How can a small protein hold on to a surface that is both oily and charged? The site here, on a DUF2247 family protein from Clostridium, is mostly helical and mixes aromatic rings with acidic, basic and neutral polar side chains. A binder has to cover the rings without leaving the polar groups stranded. Nothing here is measured in a lab: every structure and outcome is a computational prediction.

Target: MKYTLQLLKDNNLECNWNTLYVGRQLGLISHSVVTKFALEIVEYNEDFDNELILELAWDLEEAESDRILESLINQIYGSGINEESIEWDIEKRKWRYCVLSDICKRINDEQGIYEEVEEIFSLFKYPSDMNELFRNISDKHFYSTEKQEDIVNSMKKLISKFSEKELGELNTKN

Starting design, an 82-residue minibinder: MTEEEEKLERIIRQFRGLFMVAALDILEETGDDSPEEKERYHKAAKALERKLRRTGTVRIEDSEEVLADEEFVKELLEKLLD

Co-folded model of the target and the binder:
Amino acid sequence: MKYTLQLLKDNNLECNWNTLYVGRQLGLISHSVVTKFALEIVEYNEDFDNELILELAWDLEEAESDRILESLINQIYGSGINEESIEWDIEKRKWRYCVLSDICKRINDEQGIYEEVEEIFSLFKYPSDMNELFRNISDKHFYSTEKQEDIVNSMKKLISKFSEKELGELNTKN
Amino acid sequence: MTEEEEKLERIIRQFRGLFMVAALDILEETGDDSPEEKERYHKAAKALERKLRRTGTVRIEDSEEVLADEEFVKELLEKLLD
């Protein structure tokens, strides 16, 4: 567990039940984040009557929370999502954009950026569209003769270029 | 940490990184660019790093030349994954 819903808010990206499900499946958020989201919905609506959302607002165990969330997605959207779904790809890209943006904001050392990009590559199951980003980050890290600050800036530019393309594609799918 | 210890640490990390980049190149050229194969190579790269740290021996010229050898990378991967 690394993140909260504030990450999505800071990047002006919408959070819905698919967002939470994908974040759970990728290990980006704890089930308590799902509980908080459900609780906020219940607290805003005095006459709220969706039994699955009411259950999610209770302090459920992790496995039960995940099962109820999956059932809720089926109920609300008419079908579940899986790694082949368009909805999965959209939500995965939203999370990936946010995490990569966080790396650029938070980390200012060459080794730290490389290690986090390597971890993100693994966390998102080694997606082929990140092969070039990982290779280019590695090239800067291992082969560049530039000053440390210039290497860091180059790495951040590589990450930003990837992220800008991703955000552009996300906006055309909304 | 001494200057020599810092240099050794960088060399060990370079070896892991170069192994993984070489593995990606191999997988893309052979068409085996699957998440499962990338995971296998990534785990092997991490295992190699741990072994190198434990033994404390790495030469810069060996690491760069060795990782450019596609056959060596595949053999090393197979040994580390066994």

Each mutant is built on, and compared with, the best design so far, called the template. Mutations are always in the binder, and residues numbered above 100 belong to the target.

What happens with Arg16→Tyr, in the binder's first helix?

Result: Predicted binding is essentially unchanged, and the template stays. Arginine forms a salt bridge with the target's Glu118. Tyrosine hydrogen-bonds to that glutamate and lies against both it and Tyr114, while binder residues 13 and 18 add contacts with Phe142 and Tyr143. These gains may offset the lost charge pair.

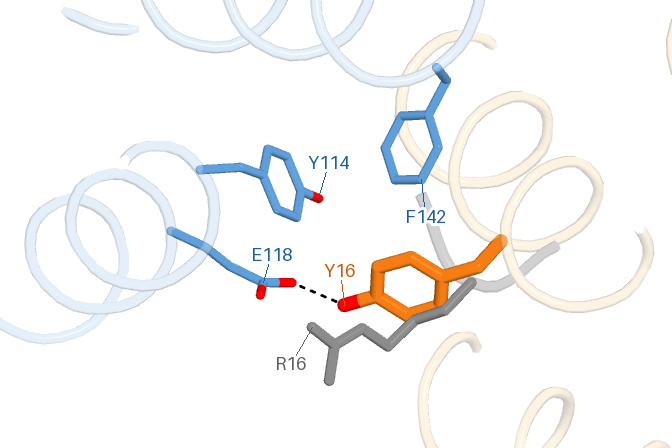
Arg16→Tyr near the target's Tyr114, Glu118 and Phe142, with the old side chain gray, the new one orange and target residues blue. Throughout, dashed lines are the polar contacts of just the one model drawn; a bond that most other predictions lack is treated as absent in the text.

And with Arg10→Gln + Arg16→Tyr, both in that helix?

Result: Again predicted binding is unchanged, so neither mutation is kept. Position 10 has no stable contact with the target as arginine or glutamine. Tyr16 once more hydrogen-bonds to Glu118, suggesting that a neutral donor can stand in for a positive charge here.

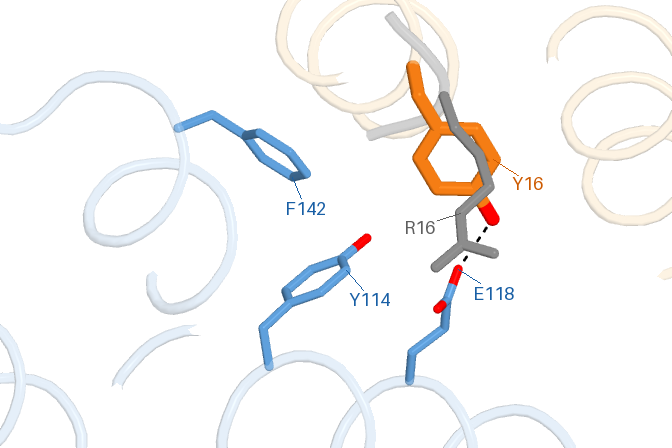
Arg16→Tyr beside the target's Tyr114, Glu118 and Phe142.

What does Arg13→Phe + Gln14→Ala do?

Result: The mutant is predicted to bind about as well as the template, which stays. Arg13 only grazes the target, whereas phenylalanine settles against Gln111, His141 and Phe142. Next door, shortening Gln14 gives up most of its contact with Phe142. A gain and a loss may be cancelling, though the pair cannot show this.

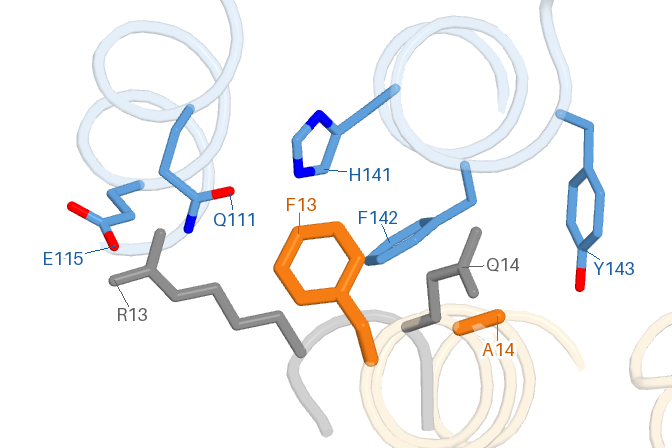
Arg13→Phe + Gln14→Ala among the target's Gln111, Glu115, His141, Phe142 and Tyr143.

How does Lys38→Arg fare, in the second helix?

Result: Predicted binding is sharply reduced, and the mutation is dropped. Lys38 rests against the target's Tyr126 and hydrogen-bonds to its backbone and to Asn131. The mutant cannot be placed reliably on the target, so its contacts are unknown. Since the charge is preserved, shape is the likely issue: a broad, flat guanidinium group may not fit where a compact amine does.

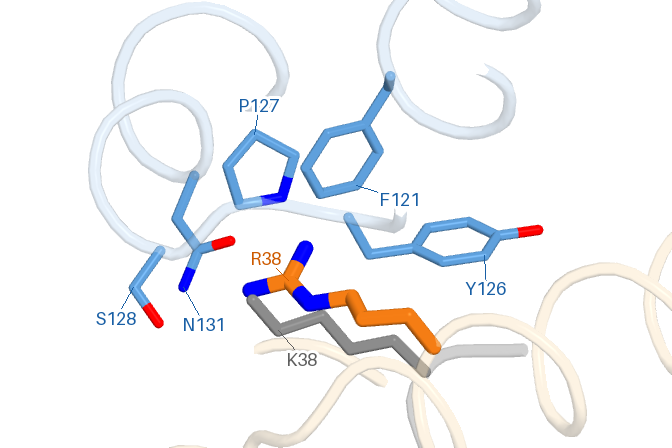
Lys38→Arg laid onto the template's pose, near the target's Tyr126, Pro127, Ser128 and Asn131.

What about Arg16→Thr + Glu28→Asp, in the first helix?

Result: This mutant is predicted to bind worse and is set aside. Thr16 loses touch with Glu118, although the binder's Lys46 picks up a salt bridge to it. Asp28 still pairs with the target's Arg135 but gives up glutamate's hydrogen bond and packing with Asn131. Both side chains are shorter, and lost reach at either position could be responsible.

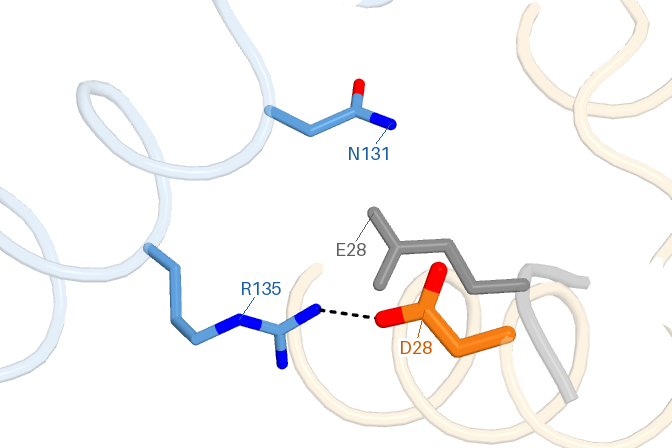
Glu28→Asp beside the target's Asn131 and Arg135.

Where does Arg16→Gly + His42→Arg lead, with a mutation in each of the first two helices?

Result: Predicted binding is reduced, and the template stands. Glycine has no side chain to offer Glu118. His42 hydrogen-bonds to both Glu118 and Tyr126, while its replacement merely lies against Ser122 and Tyr126. The binder's Glu39 gains a hydrogen bond to Tyr126, but Glu118 has lost its partners at both mutated positions, a plausible reason for the decline.

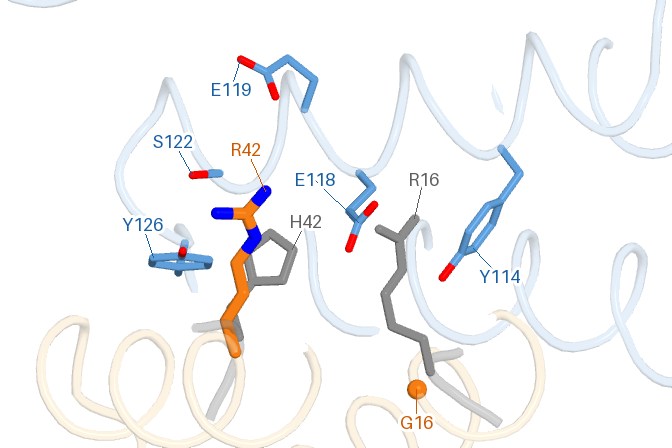
Arg16→Gly + His42→Arg around the target's Tyr114, Glu118, Ser122 and Tyr126.

What follows from Leu24→Arg, in the first helix?

Result: The mutant is predicted to bind far worse and is discarded. Leu24 nestles against the target's Phe121, Asn131 and Phe134, and with arginine no dependable arrangement of the complex emerges. Burying a charge among aromatic rings, close to the target's positive Arg135, is probably costly.

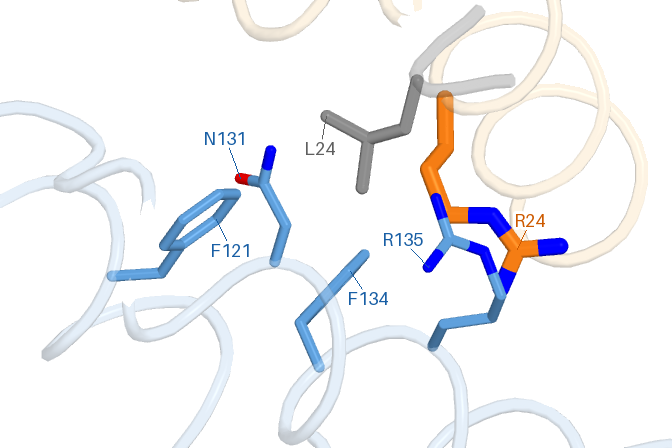
Leu24→Arg laid onto the template's pose, among the target's Phe121, Asn131, Phe134 and Arg135.

How does the design respond to Glu39→Met, in the second helix?

Result: Predicted binding is about the same, and Glu39 stays. Both side chains lean on the target's Tyr126. That contact apparently relies on the carbon chain they have in common, with little need for the negative charge.

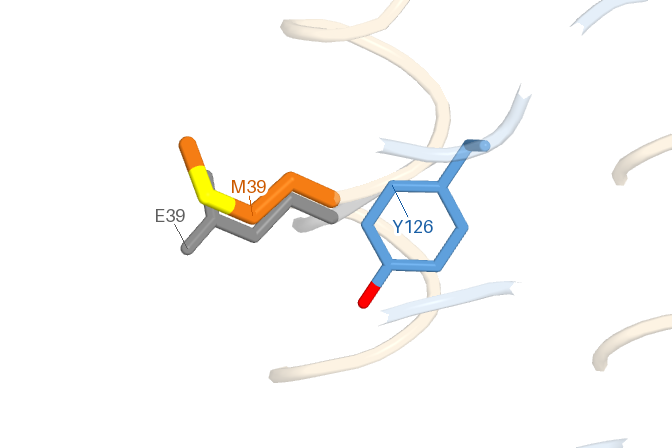
Glu39→Met next to the target's Tyr126.

What comes of Leu18→Met, in the first helix?

Result: Predicted binding is improved, and this mutant becomes the template. Leucine touches the target's Phe142 and Tyr143, while methionine keeps steady contact only with Tyr143, so the contacts do not explain the gain. A flexible, unbranched side chain may simply settle more comfortably beside these rings.

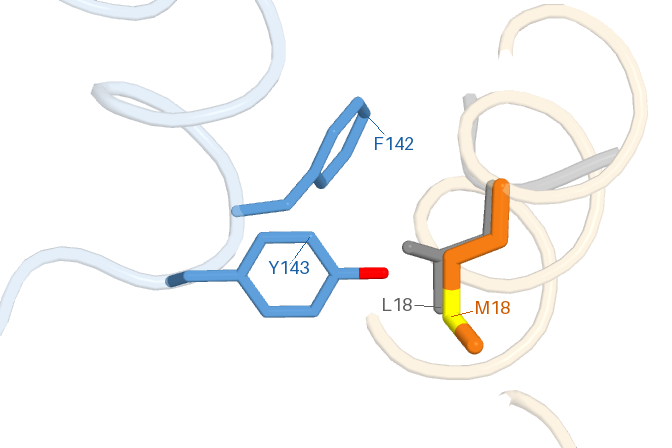
Leu18→Met beside the target's Phe142 and Tyr143.

With Met18 in place, what does Gln14→Ser + Lys38→Glu do?

Result: Predicted binding is greatly reduced, and neither mutation is carried forward. Gln14 lies against Phe142 and Lys38 bonds to Tyr126 and Asn131, but the mutant's position on the target is too uncertain to read. Glutamate reverses the charge and cannot donate lysine's hydrogen bonds. That makes it the likelier cause, given the response to Arg38, though Ser14 is not tested alone.

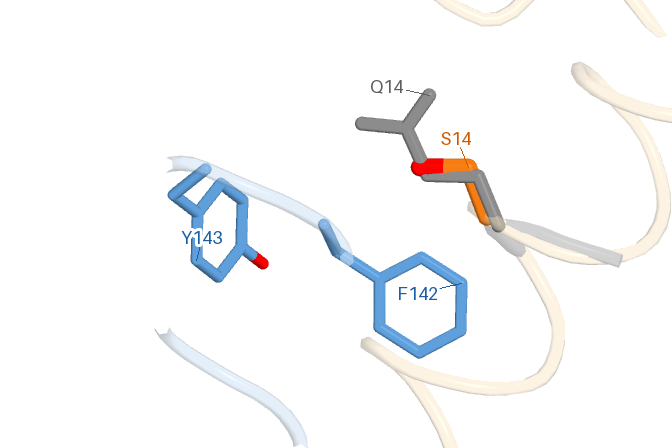
Gln14→Ser laid onto the template's pose, near the target's Phe142 and Tyr143.

And Val21→Leu + Asp33→Leu, in the first helix and the loop after it?

Result: This pair is predicted to bind much worse, so the template is retained. Val21 just brushes the target's Arg135 and Ser138, and Asp33 hydrogen-bonds to Ser128 and Asn131. The mutant has no trustworthy docked structure. Leucine cannot make aspartate's bonds, and its extra bulk at 21 may crowd the target helix; either could account for the drop.

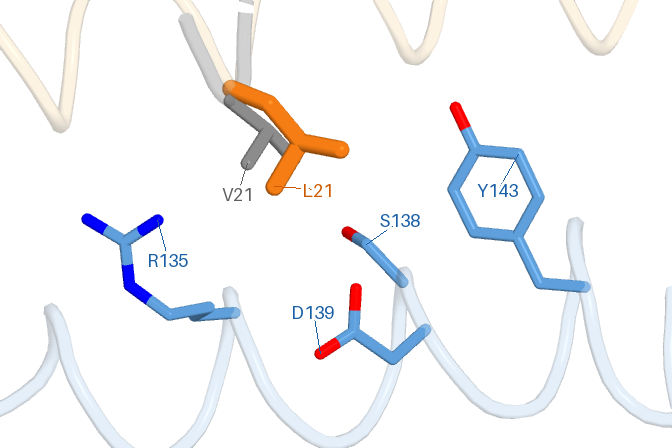
Val21→Leu near the target's Arg135, Ser138, Asp139 and Tyr143.

What is the effect of Lys7→Arg, early in the first helix?

Result: Predicted binding is unchanged, and Lys7 remains. Neither side chain holds a contact with the target. This is the same exchange made at position 38, and the contrast suggests that how conservative a mutation is depends on its surroundings.

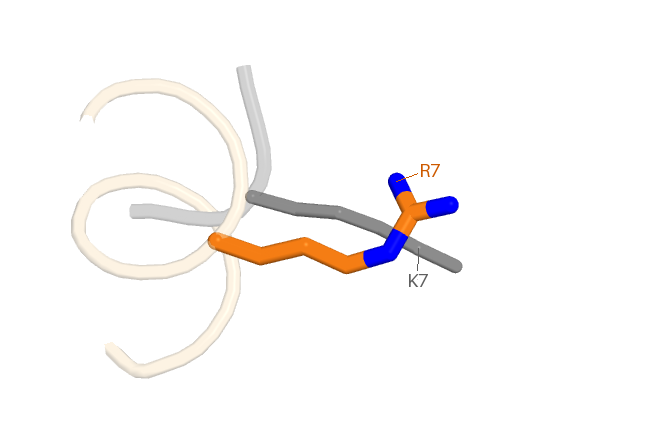
Lys7→Arg, with no target residue close enough to be drawn.

How does Arg13→Ser + Arg16→Lys turn out?

Result: The mutant is predicted to bind better and takes over as the template. Ser13 hydrogen-bonds to the target's His141, where arginine only skimmed Gln111 and Phe142, and Lys16 preserves the salt bridge to Glu118. The binder's Arg10 now pairs with Glu110, and Gln14 meets His141 and bonds to its backbone, although Glu28 loses its hydrogen bond to Asn131. Smaller side chains may let this end of the helix seat more closely, but the credit belongs to the pair.

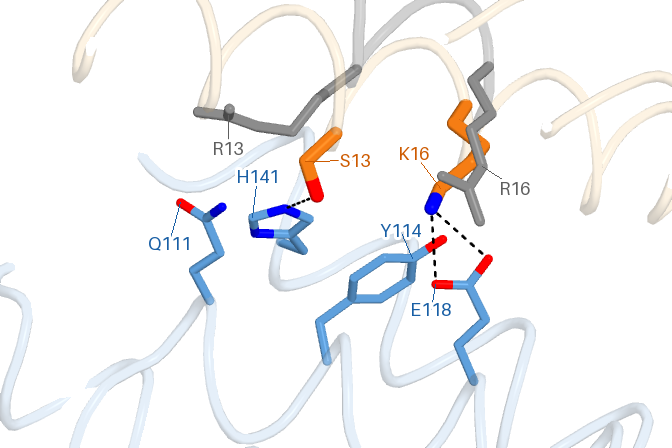
Arg13→Ser + Arg16→Lys among the target's Gln111, Tyr114, Glu118 and His141.

On that template, what does Gly17→Ser + Pro35→Tyr do, in the first and second helices?

Result: Predicted binding is improved, and both mutations are carried forward. Gly17 hardly reaches the target's Tyr114 and Ser138, and serine fits against both. Likewise, Tyr35 turns proline's glancing approach to Lys125 and Tyr126 into steady contact. The binder's Arg10, Ser13 and Gln14 gain hydrogen bonds to Ser144, Glu115 and His141 respectively, while Leu24 lets go of Phe121, Ile60 of Phe142 and Glu64 of Tyr143. Filling gaps probably helps, though the two contributions cannot be separated.

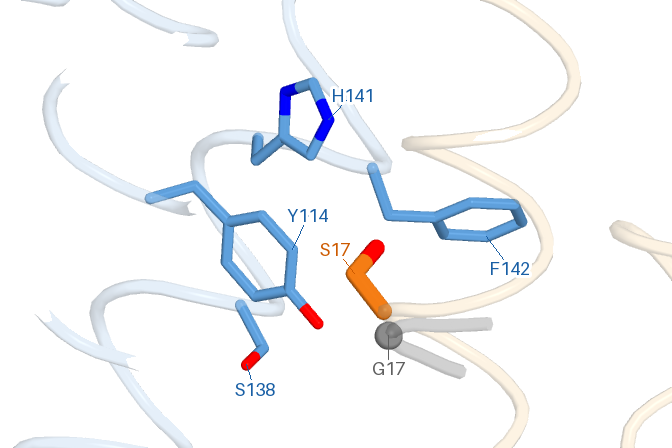
Gly17→Ser near the target's Tyr114, Ser138, His141 and Phe142.

What happens with Ser13→Phe + Lys16→Arg?

Result: Predicted binding is sharply reduced, and the template stays. Arg16 keeps the salt bridge to Glu118. Phe13 touches Gln111, Tyr114 and His141 but cannot make serine's hydrogen bonds to Glu115 and His141. Bonds from Arg10 to Ser144 and from Gln14 to His141 also vanish, despite added packing by Ser17 and Leu24. Phe13 and Arg16 were tolerated together earlier, alongside Ala14, so the cost may lie in disrupting a polar network that has formed since then.

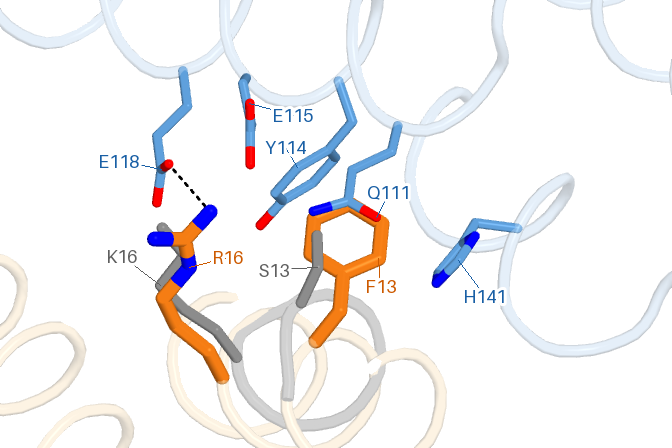
Ser13→Phe + Lys16→Arg among the target's Gln111, Tyr114, Glu115, Glu118 and His141.

The best design overall carries Arg13→Ser + Arg16→Lys + Gly17→Ser + Leu18→Met + Pro35→Tyr. It is predicted to bind far better than the starting design, with a confidently modelled interface.

Final design: MTEEEEKLERIISQFKSMFMVAALDILEETGDDSYEEKERYHKAAKALERKLRRTGTVRIEDSEEVLADEEFVKELLEKLLD

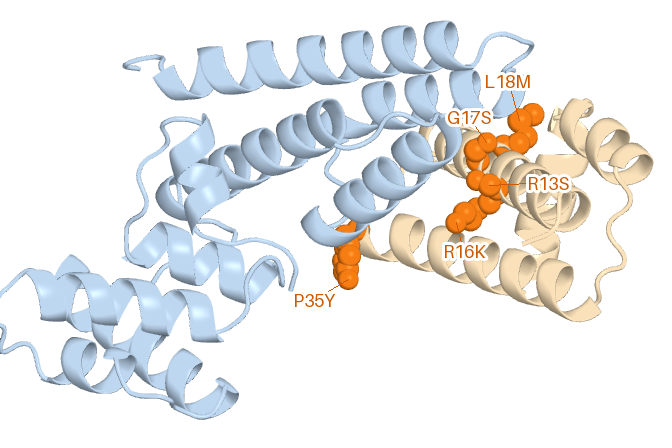
The final complex, with the target pale blue, the binder pale orange and side chains that differ from the start as orange spheres.

So what does this target want? Along the binder's first helix, the predictions favor nonpolar side chains against its rings: Met18 on Phe142 in the final model, and Met20 and Leu24 on Phe134. They favor small serines at 13 and 17, with Arg10, Ser13 and Gln14 supplying polar partners for the target's Glu110, Glu115, His141 and Ser144. Glu118 is served by a long hydrogen-bond donor at 16 together with His42, and Arg135 by the acidic Asp25 and Glu28. Around the target's loop, the favored arrangement is Lys38 bonding to Tyr126 and Asn131, Asp33 bonding to Ser128 and Asn131, and Tyr35 covering Lys125 and Tyr126. Positions 7 and 39 tolerate the changes tried.

The clearest things to avoid, by these predictions, are arginine at 24 and arginine in place of Lys38. Paired mutations add less certain warnings against glutamate at 38, very short side chains at 16, leucines at 21 and 33, and a bulky ring at 13 once its hydrogen-bond network is in place.